Side-chain changes in a nanobody designed against a DUF6894 family protein

Target, a DUF6894 family protein from Methylobacteriaceae (possibly one domain of it): MSRYFFDINDGNLLRDEVGRDLEGGEIMRAEALQVAASLMQAEAGDAKETAFVLTVRNETGGECLRIRLVCQVEDFPAHSA

Starting nanobody (VHH): QVQLQESGGGLVQPGGSLRLSCAASGSVSSIRAIGWYRQAPGKQREQVATIIKGVYIRYADSVKGRFTISRDNAKNTVYLQMNSLKPEDTAVYYCNAKARDSYGDSYESWGQGTQVTVSS

This is the structural model for those sequences.
């Protein structure tokens, strides 16, 4: 078990000052990916270009993992002529 | 603009419970994160519980297992259920929302605060 901090930056940094205890390695990675996926699902409701970065920091401030998610929507014009 | 109104504070004995409410109004669809902070006299304001993008929840260690944040989207209201209250939970509790304006820039909105007092 180690303490990890999950920072979220979607144009402004939502720094995690609390953290959570997790087993490291693959368990921490799986948790981070699940959090990122949930946040991207929530962003889908905004219907615009969406990008954010989730950064996992350890107790000494070192960055362990960075996940960048980007969702772009490209609309094609309707036949209106 | 997002406006926030807290309610539900009061005086309670140690071991008791309270439920705080934060009603959000205005541009509520622009909210990125919403939750609760608290400030005890002579201390810095601290995060208690926050829901980020409606799905990711953070709790301060001192309240884990005792406090639960939740929301009712139909009412645009966020709740903080506070159980097993201790004297150190005594503080003014503030609702806070991080939102985006019409230009896409981030801003914060704060409620007026509601007093929670835990004493025997």
């Amino acid at each position: 078990m180690s303490r990890y901090f999950f920072d979220i930056n979607d144009g402004n940094l939502l720094r995690d000052e609390v953290g959570r205890d997790l087993e490291g390695g693959e368990i921490m990675r799986a948790e981070a990916l699940q959090v990122a996926a949930s946040l991207m699902q929530a962003e889908a409701g905004d219907a615009k270009e969406t990008a954010f970065v989730l950064t996992v920091r350890n107790e000494t401030g070192g960055e362990c993992l960075r996940i960048r998610l980007v969702c772009q929507v490209e609309d094609f014009p309707a036949h209106s002529a | 603009q997002v406006q926030l109104q807290e309610s539900g504070g009061g005086l309670v004995q140690p071991g008791g419970s309270l439920r705080l409410s934060c009603a959000a109004s205005g541009s509520v669809s622009s909210i990125r994160a919403i939750g609760w902070y608290r400030q005890a006299p002579g201390k810095q304001r601290e995060q208690v519980a926050t829901i980020i993008k409606g799905v990711y929840i953070r709790y301060a260690d001192s309240v884990k297992g005792r406090f639960t944040i939740s929301r009712d989207n139909a009412k645009n209201t966020v709740y903080l259920q506070m159980n097993s209250l201790k004297p150190e939970d005594t503080a003014v509790y503030y609702c806070n929302a991080k939102a985006r304006d019409s230009y896409g820039d981030s801003y914060e909105s704060w409620g007026q605060g509601t007093q929670v007092t835990v004493s025997s």

The site combines strand residues (R3, F6, I8), a loop running from D10 to V18, and a helix carrying V35, S38, L39, A42 and E43. In the starting design, the nanobody's CDR2 lies against the strand and helix, while CDR1 and CDR3 meet the loop. Numbering is sequential along each chain and follows no antibody scheme. All structures and binding effects here are computed, and only experiments could confirm them.

Every change is in the nanobody, and target residues are marked as such. Each candidate is built on and compared with the template, the best design up to that point.

1. Y59L is computed to be favorable. This CDR2 position only grazes target V18, whether it holds tyrosine or leucine, so the contacts do not explain the gain from replacing the ring with a smaller aliphatic group. L59 enters the template.

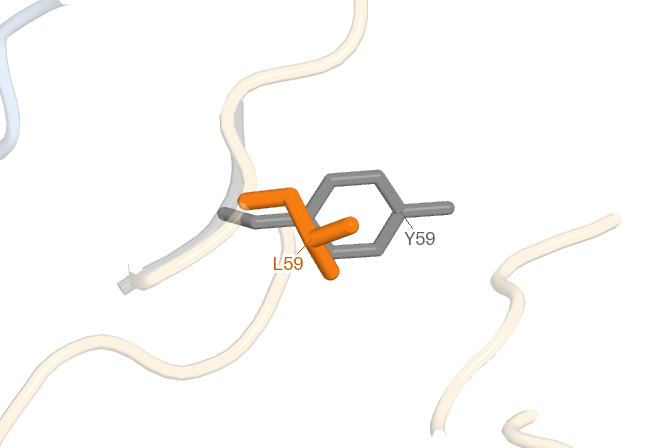
Y59L, with no target residue near enough to draw; in all close-ups the old side chain is gray, the new one orange and target residues blue. These views use one predicted model apiece and draw its polar contacts as dashes; the text goes by what most predictions agree on, which may be fewer bonds.

2. With V55I+Y56W+L59F, predicted binding is far weaker, and the complex cannot be modelled with confidence. In the template, V55 rests on target S38, L39 and A42, while Y56 contacts target I8 and V35 and hydrogen-bonds to target R20. All three changes enlarge CDR2 side chains, which may crowd the interface, but none can be blamed individually. The template stands.

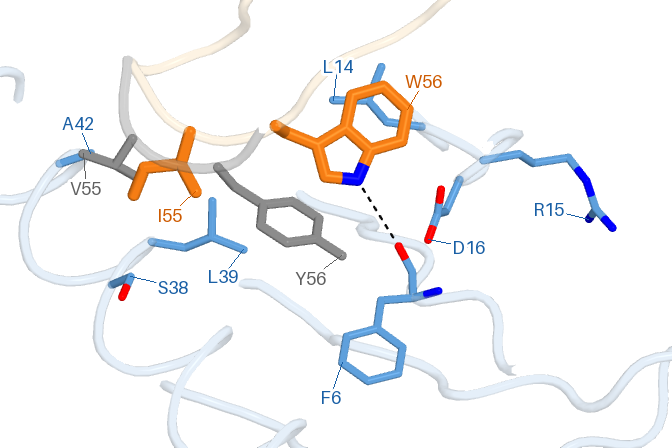
Y56W and V55I, with target F6, L14, R15, D16, S38, L39 and A42.

3. Y56F is computed to be unfavorable. The phenyl ring keeps the contacts with target I8 and V35 and adds packing against target F6 and R20. Without a hydroxyl, however, it cannot hydrogen-bond to target R20, and in this template that bond appears to be worth more than the added packing. Y56 stays.

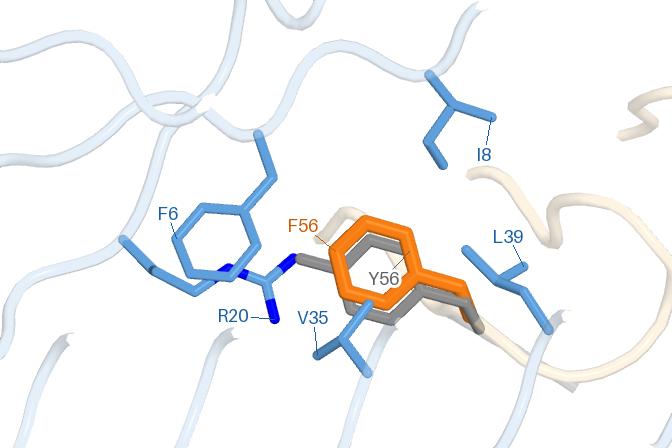
Y56F, with target F6, I8, R20, V35 and L39.

4. R58Q+S106L gives stronger predicted binding. In CDR2, R58 had formed a salt bridge with target D16 and hydrogen bonds to the backbone of target F6, L14 and R15; the shorter, neutral Q58 simply lies against target V18. In CDR3, L106 trades serine's hydrogen bond to target N12 for packing on target N12 and L14, while R100 and the G104 backbone gain hydrogen bonds to that asparagine.

Some packing is lost, including that of Y56 on target I8. A better-seated CDR3 may outweigh the losses, although the two changes cannot be separated. Both are carried forward.

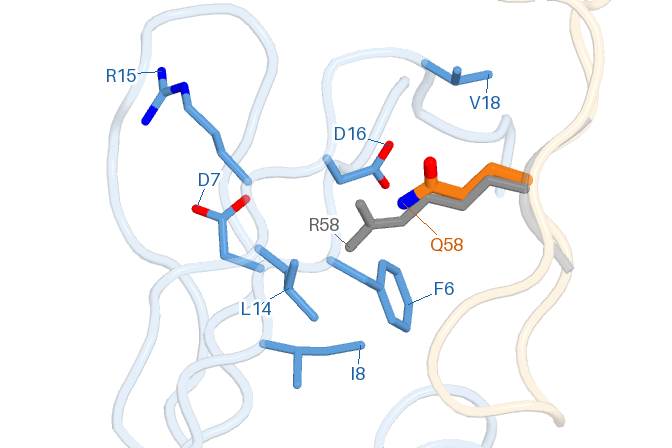
R58Q, with target F6, I8, L14, R15, D16 and V18.

5. L59F weakens predicted binding. Like leucine, phenylalanine makes only marginal contact with target V18, so the interface offers no explanation. Both aromatic residues tried here fare worse than leucine, perhaps because of how they sit within the nanobody itself. L59 is retained.

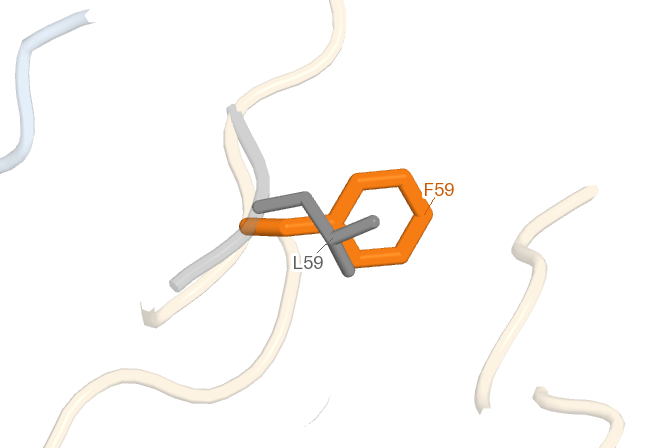
L59F, with no target residue near enough to draw.

6. R100K leaves predicted binding essentially unchanged. In CDR3, arginine forms a salt bridge with target D10 and hydrogen-bonds to its backbone and to target N12. Lysine keeps only the bond to target N12, while Q58 gains one to target D16. Either that gain compensates or the links from position 100 to target D10 contribute little. The template keeps R100.

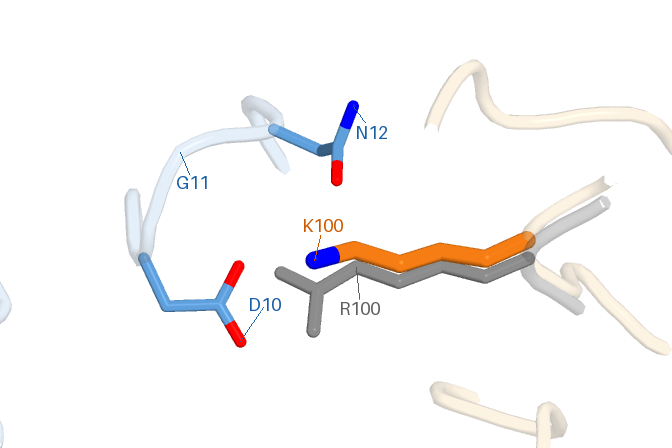
R100K, with target D10, G11 and N12.

7. R100Y is computed to be unfavorable. Tyrosine hydrogen-bonds to target D10 and packs against target N12, and Q58 again bonds to target D16. The salt bridge is gone, but lysine lost it without penalty, so a likelier cause is a poor fit between the rigid ring and this polar loop. The change is dropped.

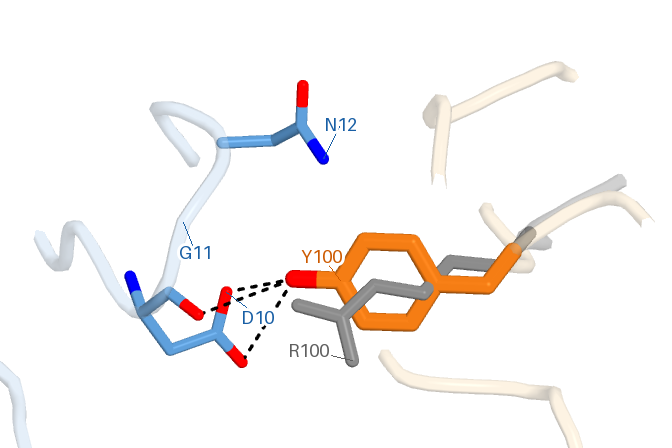
R100Y, with target D10, G11 and N12.

8. Predicted binding is much weaker with Q58M, and no reliable pose is obtained. Q58 packs on target V18 and, in candidates 6 and 7, also hydrogen-bonds to target D16. Methionine is similar in length but lacks the hydrogen-bond donors of glutamine and arginine. This suggests that position 58 needs a polar tip near the acidic loop, and Q58 stays.

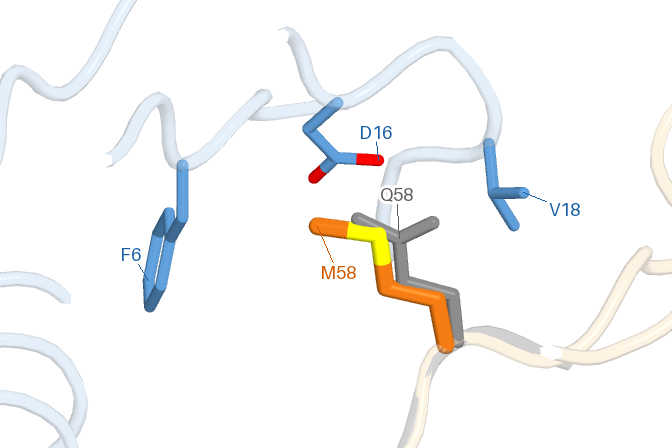
Q58M, with target F6, D16 and V18.

9. Y56F, now made on the template containing Q58 and L106, is computed to be favorable. Here Y56 packs on target F6 and V35 but no longer hydrogen-bonds to target R20. Phenylalanine keeps both contacts and adds target I8 and R20. The reversal from candidate 3 suggests that the hydroxyl is useful only while it has a partner, and that a plain ring otherwise suits this largely hydrophobic patch better. F56 joins the template.

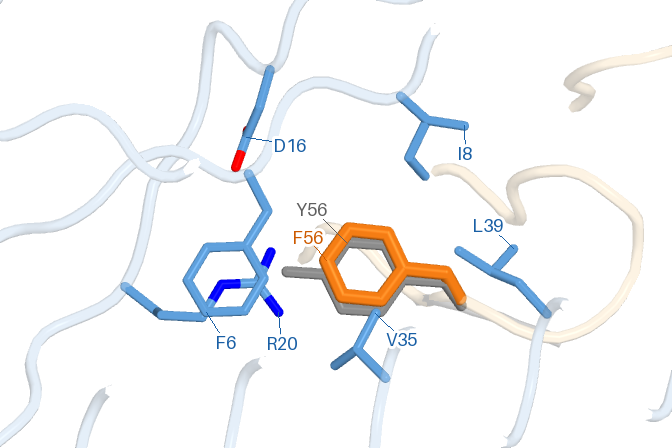
Y56F, with target F6, I8, D16, R20, V35 and L39.

10. D105H+L106Y is computed to be about neutral. In CDR3, D105 only brushes target N12, and H105 has no persistent target contact. Y106 covers target G11 as well as N12, R32 gains a hydrogen bond to the target N12 backbone, and K53 packs on target D10. However, R100 and G104 both lose their hydrogen bonds to target N12. The gains and losses seem to cancel, and neither change is adopted.

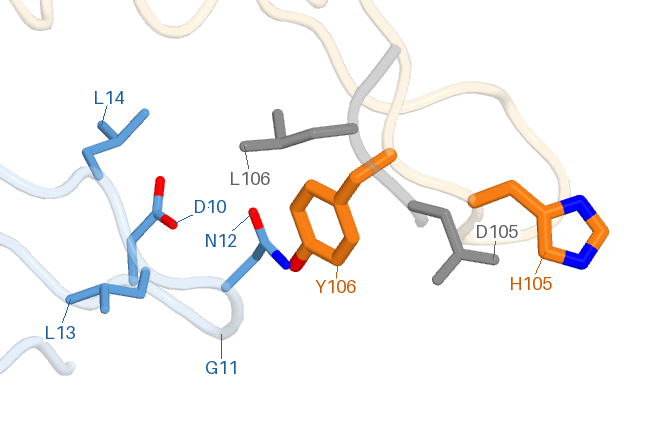
L106Y and D105H, with target D10, G11, N12, L13 and L14.

11. For R32V+L106F, predicted binding is weaker. In CDR1, R32 forms a salt bridge with target D10, whereas the short, uncharged valine only grazes target L14. F106 keeps leucine's contact with target N12 and adds target L14. The lost salt bridge is a plausible cause, though neither change is tested alone. The template is unaltered.

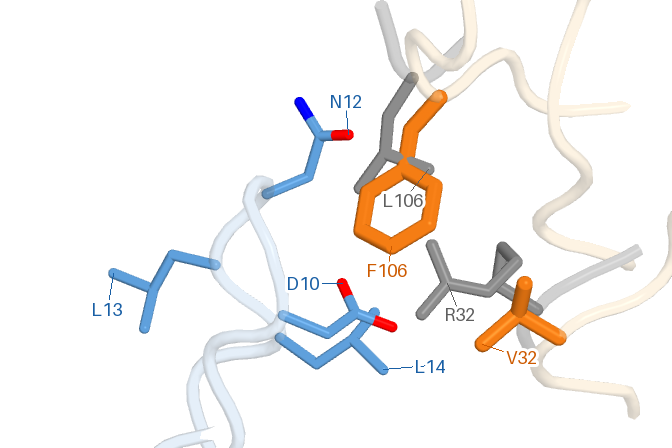
L106F and R32V, with target D10, N12, L13 and L14.

12. K53R makes no appreciable difference to predicted binding. Both residues form salt bridges from CDR2 to target D10 and E43 and pack on target L39. Arginine trades packing on target E43 for target L14 and F52, and the neighboring I52 also reaches target L14. The shared positive charge may matter more than these details. K53 remains in the template.

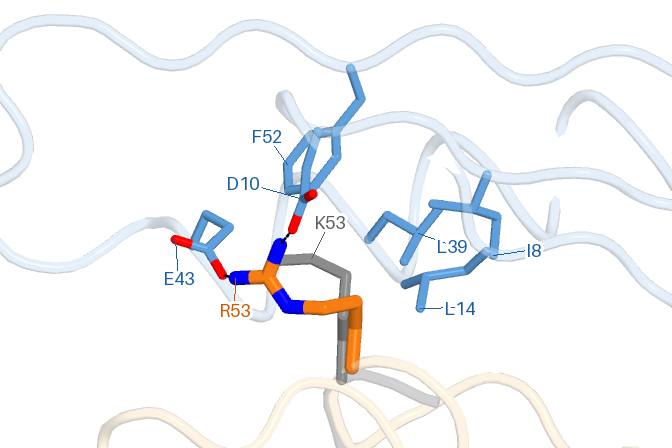
K53R, with target I8, D10, L14, L39, E43 and F52.

13. I52V+K53R+E108D is computed to be favorable. The smaller V52 keeps the contact with target I8 and also touches target L14. R53 holds both salt bridges and packs on target D10, L14, L39 and F52. Position 108, in CDR3, has no lasting target contact with either acidic residue.

Because K53R alone was neutral, the gain seems to need at least one of the other changes. Valine may give the arginine room to settle, but a role for E108D cannot be excluded. All three are carried forward.

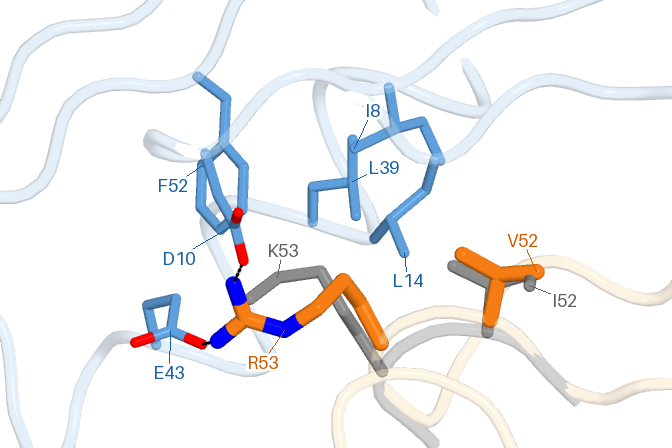
K53R and I52V, with target I8, D10, L14, L39, E43 and F52.

14. F56L+L106N results in weaker predicted binding. L56 still contacts target I8, R20 and V35 but no longer reaches target F6. N106 lies against target N12 as leucine did; the G104 backbone loses its hydrogen bond to that residue, while R32 gains one to its backbone. The lost aromatic contact, the altered CDR3 bonding or both could be responsible. The template keeps F56 and L106.

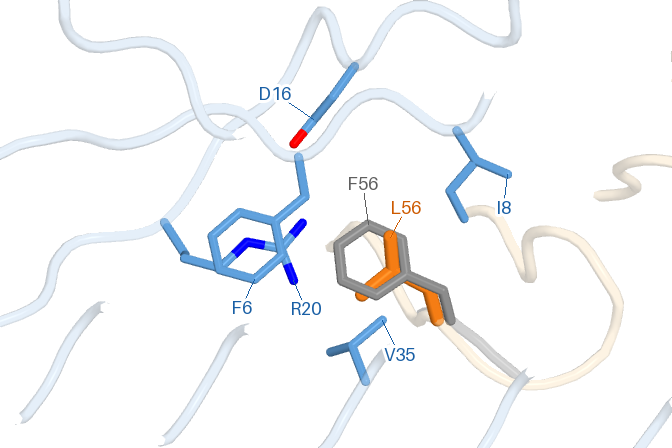
F56L, with target F6, I8, D16, R20 and V35.

15. L106K is computed to be strongly unfavorable, leaving no dependable model of the complex. Leucine packs on target N12, close to the hydrophobic target L14. Designs with serine, asparagine, tyrosine or phenylalanine here all retain a pose, so lysine's charge is a more likely problem than size or polarity alone. L106 stays.

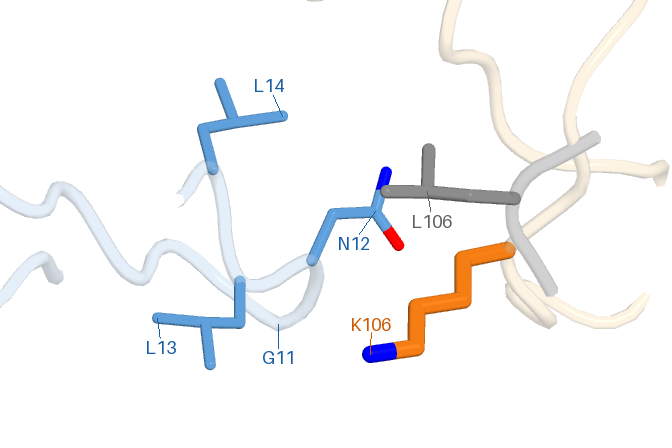
L106K, with target G11, N12, L13 and L14.

16. With R53Y+F56A+G104H, predicted binding is far weaker and the nanobody cannot be placed with confidence. Tyrosine cannot replace the salt bridges to target D10 and E43, and alanine removes the ring that covers target F6, I8, R20 and V35. Histidine may also distort the backbone at G104, which hydrogen-bonds to target N12. Any of these could contribute, and none is kept.

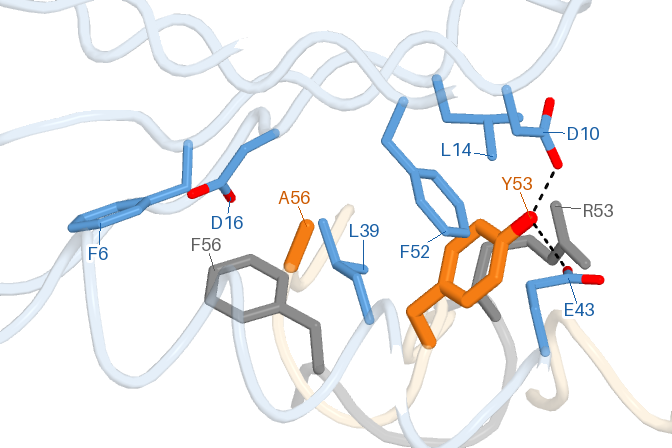
R53Y and F56A, with target F6, D10, L14, D16, L39, E43 and F52.

17. R100S has little effect on predicted binding. Serine gives up all of arginine's bonds to target D10 and N12 and makes only faint contact with the latter, while L106 gains packing on target L14. Together with R100K, this suggests that the salt bridge is dispensable, perhaps because R32 and R53 already pair with target D10. The template retains R100.

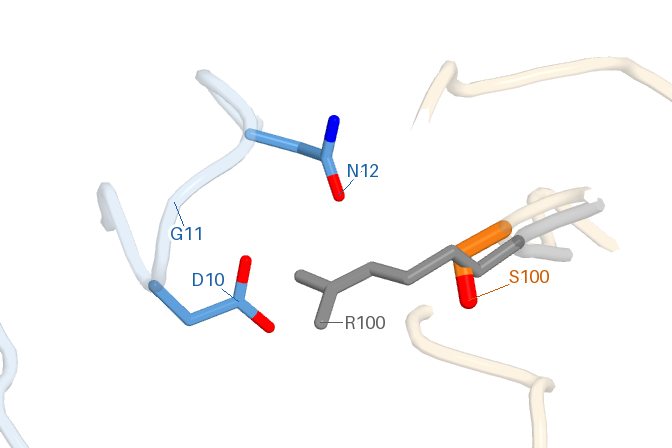
R100S, with target D10, G11 and N12.

18. V55L+R100S is computed to be highly unfavorable. L55 contacts target S38 and L39 just as valine does, S100 again only brushes target N12, and R53 loses its packing on target F52. Since R100S alone was neutral on this template, the penalty points to V55L, at least in this pairing. The longer side chain may fit poorly against the helix and displace nearby R53. Both changes are discarded.

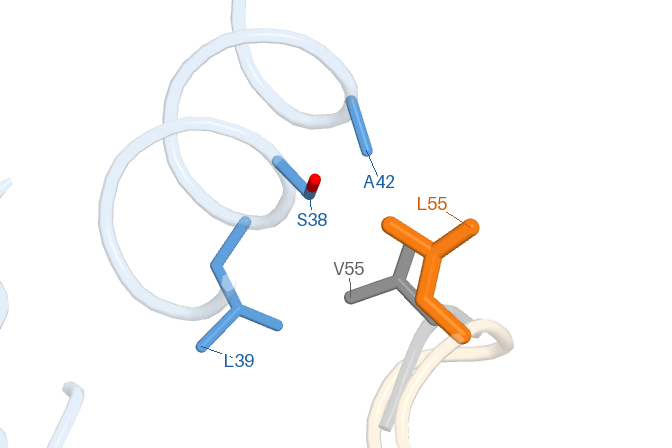
V55L, with target S38, L39 and A42.

The best design is candidate 13, which differs from the start by I52V+K53R+Y56F+R58Q+Y59L+S106L+E108D. Its predicted binding is far stronger than that of the starting nanobody, and its interface is modelled with confidence.

Final nanobody: QVQLQESGGGLVQPGGSLRLSCAASGSVSSIRAIGWYRQAPGKQREQVATIVRGVFIQLADSVKGRFTISRDNAKNTVYLQMNSLKPEDTAVYYCNAKARDSYGDLYDSWGQGTQVTVSS

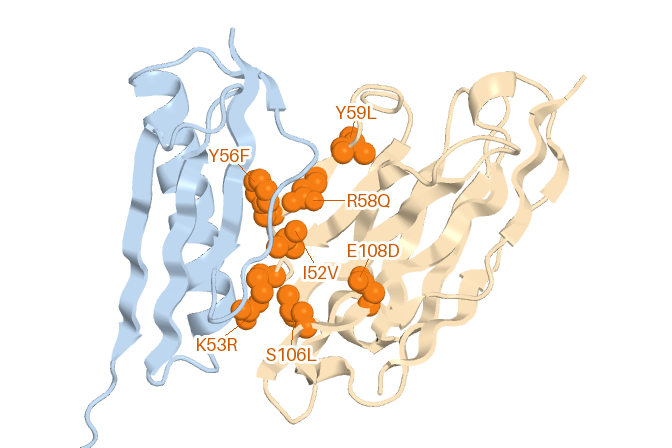
The final complex, with the target in pale blue, the nanobody in pale orange and the side chains that differ from the start as orange spheres.

For this target, the predictions favor a closely fitted CDR2 that combines hydrophobic packing with a positive charge. Position 56 suits a ring over target F6, I8, R20 and V35: phenylalanine in the final setting, or tyrosine where its hydroxyl can bond to target R20. Valines at 52 and 55 supply compact contacts with target I8 and L14 and with the helix. Arginine or lysine at 53 bridges target D10 and E43, and R32 appears worth keeping as another partner for target D10.

Along the target loop, the predictions favor polar glutamine at 58 beside target D16 and V18, and an uncharged residue such as leucine at 106 against target N12. Position 100 accepts arginine, lysine or serine despite their very different contacts. The changes to avoid, according to these models, are enlargement at 55, methionine at 58, an aromatic residue at 59, tyrosine at 100 and lysine at 106.